# Edits at the interface of a minibinder and RPM1

The target was a sequence from the plant disease resistance protein RPM1: MIQLRHFKTNASATLSKIAKISKGGEQIQTLGTISPESCREDVFSKARNLKKLGVRGKLAWLLENKKGSFDSLGKLGNLEKLKLINDIILCSGAERQLRGLPPAYKFPIKLRSLTLCDTSLDWEHMSVLASLDKLEVLKLKDKAFWGETWEATDGGFRHLEVLHIGRTNLKFTYNPPKNPAT

The starting design was a 92-residue minibinder: MANEIIVNAPPDAKDSTPKQVIYEFEPSDTLRLKRNKDGDLIITVTGKDGRTLIITQFEDGRLRVRRTDDPDKPEYDPLWVESIEIVFKKDR

Let's begin at the site, where any residue numbered above 92 belongs to the target. One binder strand, residues 30 to 35, ran along the target's loop from Asp142 to Ala152, near Trp123. Another, residues 84 to 86, paired with the target strand carrying Leu163 and Ile165, and the binder's tail continued toward Phe157.

Every structure and change in binding here was computed, and none was confirmed by measurement. Each mutant was compared with the template, the best design up to that point.

## The strands and their neighbouring loops

We started with L31Q+S83I. The binder's Leu31 had a backbone hydrogen bond to the target's Ala152, while Ser83 only grazed His164, Ile165 and Gly166. Relative to the template, the mutant was predicted to be a much poorer binder. It had no reliable pose, so we can only suspect that one of the edits disturbed the strand pairing.

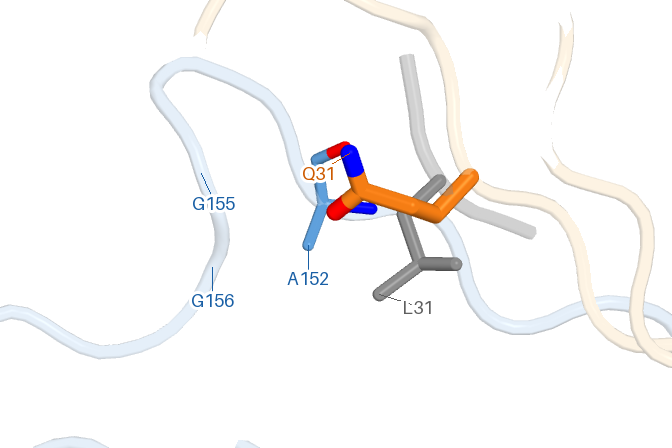
L31Q near target Ala152, Gly155 and Gly156, with the old side chain gray, the new one orange and the target's residues blue. Throughout, dashed lines are the polar contacts of just the one model drawn; the discussion ignores those that don't recur across predictions.

Next came F88L+K90Q. Phe88 lay against the target's Phe157 and Leu160, with a backbone bond to Glu161, and Lys90 bonded to the Phe157 backbone and touched Arg158. The mutant was expected to fall far short of the template. Its position on the target was uncertain, perhaps because losing both a ring and a charge loosened the tail.

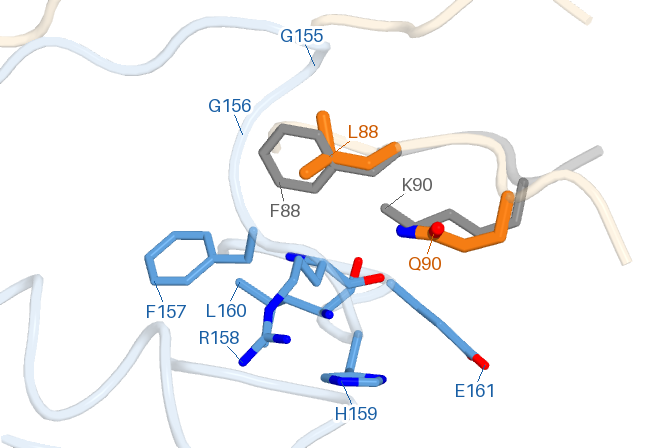
F88L+K90Q beside the target loop from Gly155 to Glu161.

E59D+E85D shortened two acidic side chains. Glu59 had bonded through its backbone to the target's Arg167, and Glu85 rested on Val162 and His164. The pair made predicted binding stronger and became the template. Asp59 formed salt bridges with Lys143 and Arg167, Asp85 kept Val162 and hydrogen-bonded to His164, and the binder's Trp80 reached Asn175. The shorter acids probably placed their charges better, though their contributions could not be separated.

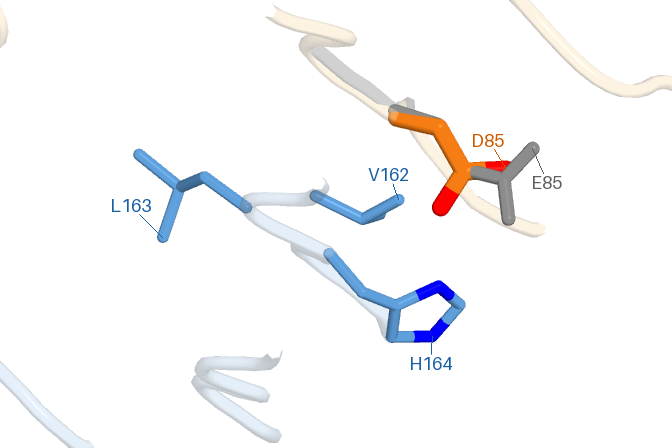
E85D beside target Val162, Leu163 and His164.

In R35K+D85L, the old Arg35 had leaned on the target's Trp146 and bonded to the backbones of Asp142 and Gly147, while Asp85 held His164. The model made this a far poorer binder than the template, with no settled pose. Lysine offers fewer hydrogen-bond donors than arginine, and leucine's side chain offers none, so either edit could have cost a polar anchor.

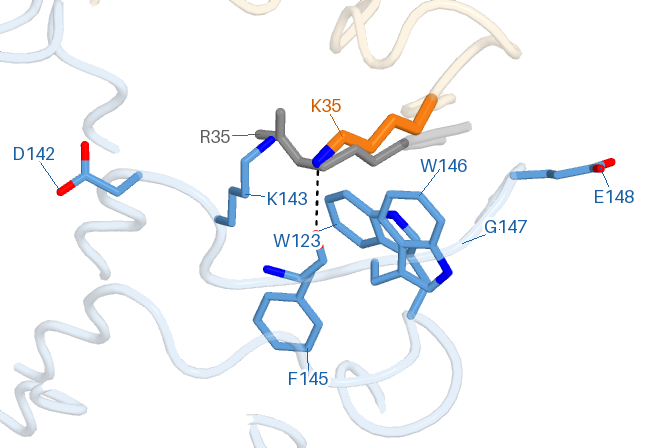
R35K among target Asp142, Lys143, Phe145, Trp146 and Gly147.

T30I+G61W replaced a threonine touching the target's Glu151 and a glycine that just brushed Phe172. This mutant was expected to surpass the template, and both edits were carried forward. Ile30 still touched Glu151, while Trp61 spread across Ile165, Gly166 and Arg167. The pose moved, and Trp80 left Asn175. The ring's added packing was a plausible explanation, although isoleucine's preference for strands may also have helped.

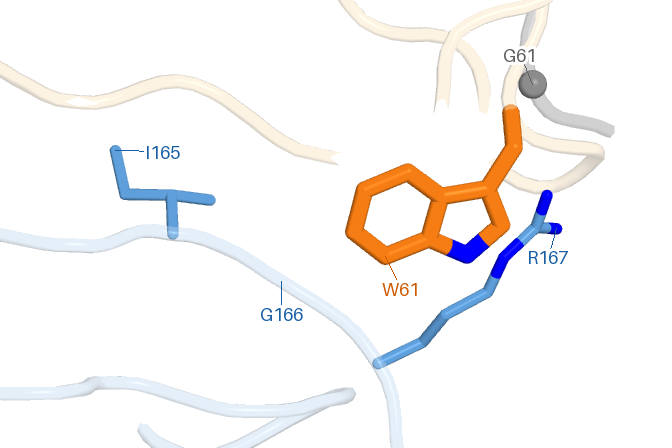
G61W beside target Ile165, Gly166 and Arg167.

## The tail and the loop around binder residue 80

Q57E+K90R changed two residues that had no persistent target contact in this template. It made computed binding weaker. Arg90 bonded to the backbones of Phe157, Arg158 and Leu160 and touched His159, while Glu57 found no partner. But the binder moved, separating Asp59 from Lys143 and Trp80 from Pro177. Those losses may have outweighed the new bonds.

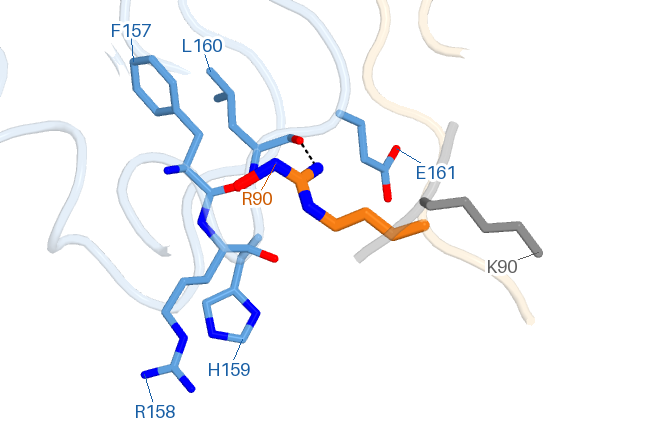
K90R along the target loop from Phe157 to Glu161.

Then came G39F+W80M. Gly39 sat at the fringe of the target's Lys143 and Trp146, and Trp80 lay on Pro177. The mutant was predicted to be a much poorer binder, and no dependable pose emerged. A phenyl ring may have been too bulky for the glycine's place, but neither edit was tested alone.

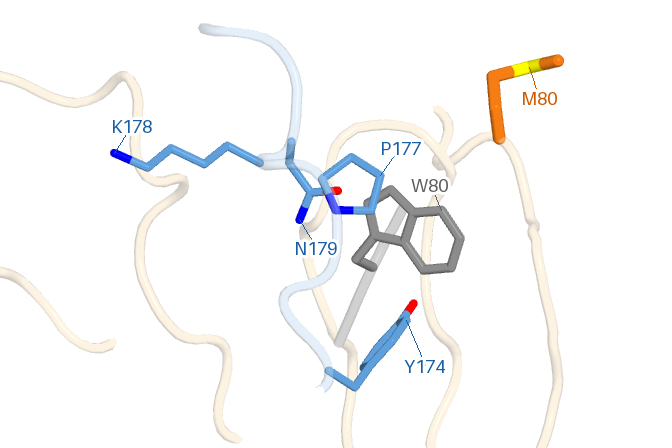
W80M near target Tyr174, Pro177, Lys178 and Asn179.

In F88Y+R92N, Phe88 had touched the target's Leu160 and paired with the Glu161 backbone, while Arg92 had no regular partner. The mutant was expected to fall short of the template. Tyr88 kept the same contacts and Asn92 added none, leaving the drop unexplained.

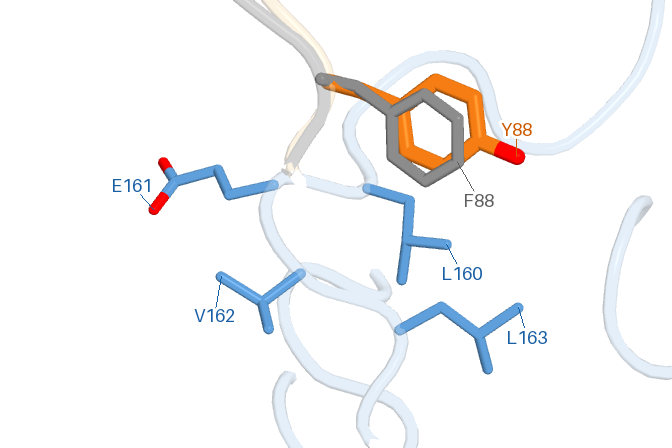
F88Y beside target Leu160, Glu161, Val162 and Leu163.

G47R+W80S+K90R changed Trp80, still on the target's Pro177, along with Gly47 and Lys90, neither in lasting contact. The edits made predicted binding stronger, and this became the template. In a shifted pose, Arg90 bonded to the Phe157 and Leu160 backbones, Ser80 skimmed Arg167, and Arg47 had no stable partner. So Trp80 was dispensable here. K90R had now appeared in both a gain and a loss, suggesting that the accompanying edits mattered.

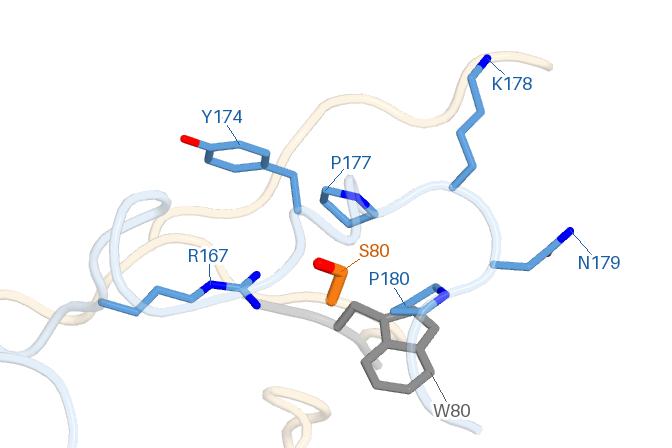
W80S near target Arg167, Tyr174 and Pro177.

## The nonpolar face and its rim

I30R+I84V+I86T replaced three isoleucines. Ile30 touched the target's Glu151, Ile84 paired with the Ile165 backbone, and Ile86 both paired with and pressed against Leu163. Relative to the template, this was predicted to be a far poorer binder. No pose could be trusted, but less nonpolar bulk at 84 and 86 might have undermined the strand pairing.

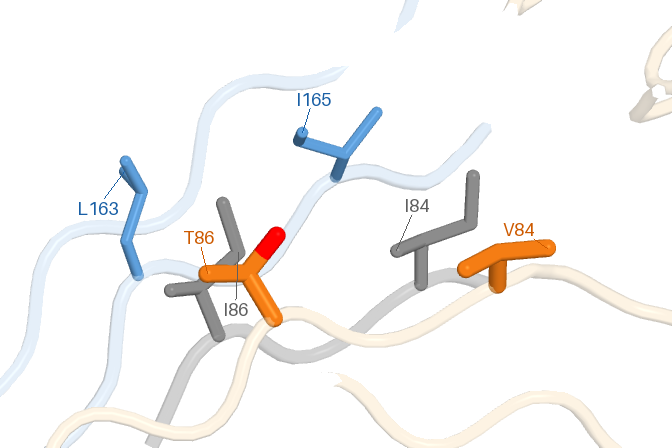
I84V+I86T opposite target Leu163 and Ile165.

For L33S+I84L, the old Leu33 nestled against the target's Trp123 and Trp150, with a backbone bond to the latter, and Ile84 paired with Ile165. The mutant was expected to fall well below the template. Both new residues kept those partners, but the pose moved, Trp61 left Ile165, and the binder's Val81 lost its backbone bond to Arg167. Arg90 gained a bond to Arg158. Small, polar serine was probably a poor match for the tryptophans, though Leu84 could also have contributed.

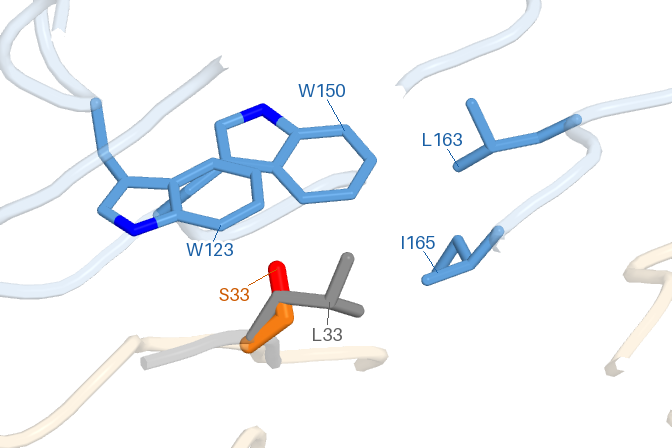
L33S facing target Trp123, Trp150, Leu163 and Ile165.

L41F+L79A+R90L altered Leu41, against the target's Trp123 and Ile165; Leu79, which had no steady partner; and Arg90, bonded to Phe157 and Leu160. It made modelled binding much weaker. Phe41 kept its neighbours, Ala79 stayed unengaged, and Leu90 merely grazed Glu161. Arg35 picked up Phe145, while Trp61 left Ile165. Leucine cannot replace arginine's side-chain hydrogen bonds, which likely explained part of the loss.

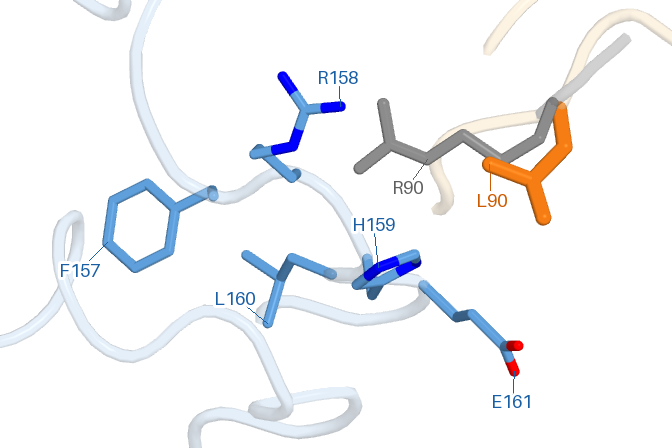
R90L beside the target loop from Phe157 to Glu161.

I43V+D59T changed an isoleucine lightly touching the target's Ile165 and the aspartate paired with Lys143. The prediction was a much poorer binder than the template. Val43 lost touch, and Thr59 had only a backbone bond to Arg167. Arg90 gained Arg158, but Leu41 left Trp123, Trp61 left Ile165, and Val81 left Arg167. Losing the salt bridge and trimming the nonpolar face may both have loosened the fit.

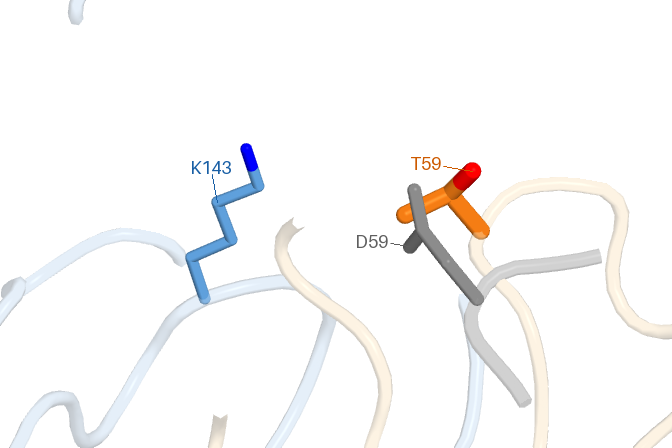
D59T near target Lys143.

A13I+D60S involved two loop residues without sustained target contact. The mutant was expected to fall short of the template. Neither replacement engaged the target, yet Trp61 lost Ile165. The effect was presumably indirect, perhaps through position 60 next door.

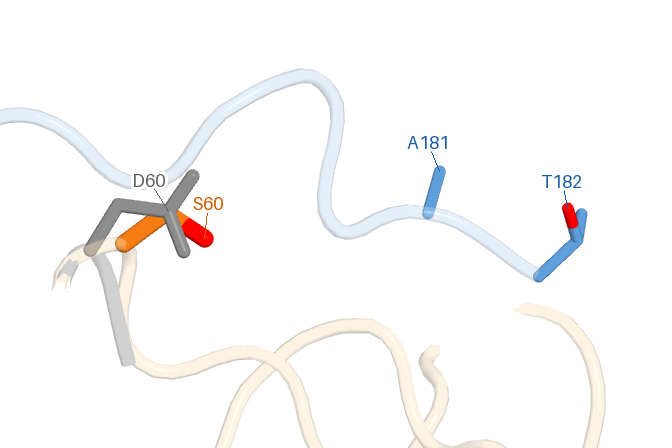
D60S with target Ala181 and Thr182.

L33W+L79E changed the leucine against the target's Trp123 and Trp150, together with the unengaged Leu79. It made predicted binding far weaker. Trp33 kept its partners and added Met126 and Leu163, while Glu79 found none. The binder's Lys34 reached Thr149 and Glu82 paired with Arg167, but Ile30 lost Glu151 and Leu31 lost Ala152. The larger ring may have pried the start of that strand away.

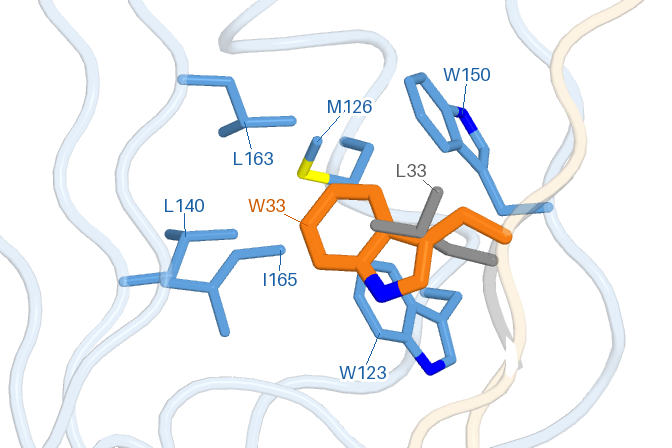
L33W among target Trp123, Met126, Trp150 and Leu163.

## What this target wants

The best design carried T30I+G47R+E59D+G61W+W80S+E85D+K90R. It had a confidently modelled interface and was predicted to bind far better than the starting design.

Its sequence was: MANEIIVNAPPDAKDSTPKQVIYEFEPSDILRLKRNKDGDLIITVTRKDGRTLIITQFDDWRLRVRRTDDPDKPEYDPLSVESIDIVFKRDR

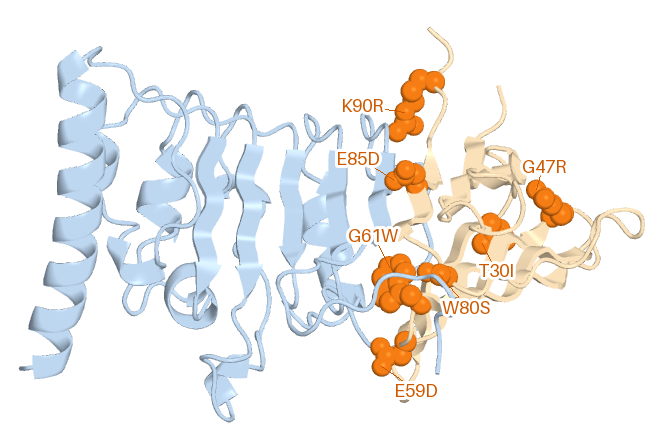
The final complex, with the target pale blue, the binder pale orange and side chains that differ from the start as orange spheres.

So what should you take away? The predictions favored backbone pairing on both sides of the site: binder residues 31, 33 and 35 with target Ala152, Trp150 and Gly147, and residues 84, 86 and 88 with Ile165, Leu163 and Glu161. They favored medium-sized nonpolar side chains at 33, 41, 84 and 86, phenylalanine at 88, and tryptophan at 61 across Ile165 to Arg167.

Around that face, the favored design had aspartates at 59 and 85 for target Lys143 and His164, Arg32 opposite Glu151, and arginines at 35 and 90 bonding to the target's loop backbones.

Mutants that removed the charges at 59, 85 or 90, made residue 33 much smaller or larger, or put a ring at 39 all fared badly in the predictions. Because edits always came in groups, these warnings remain inferences. Above all, the predictions did not favor new contacts gained while established ones were pulled apart along the paired strands.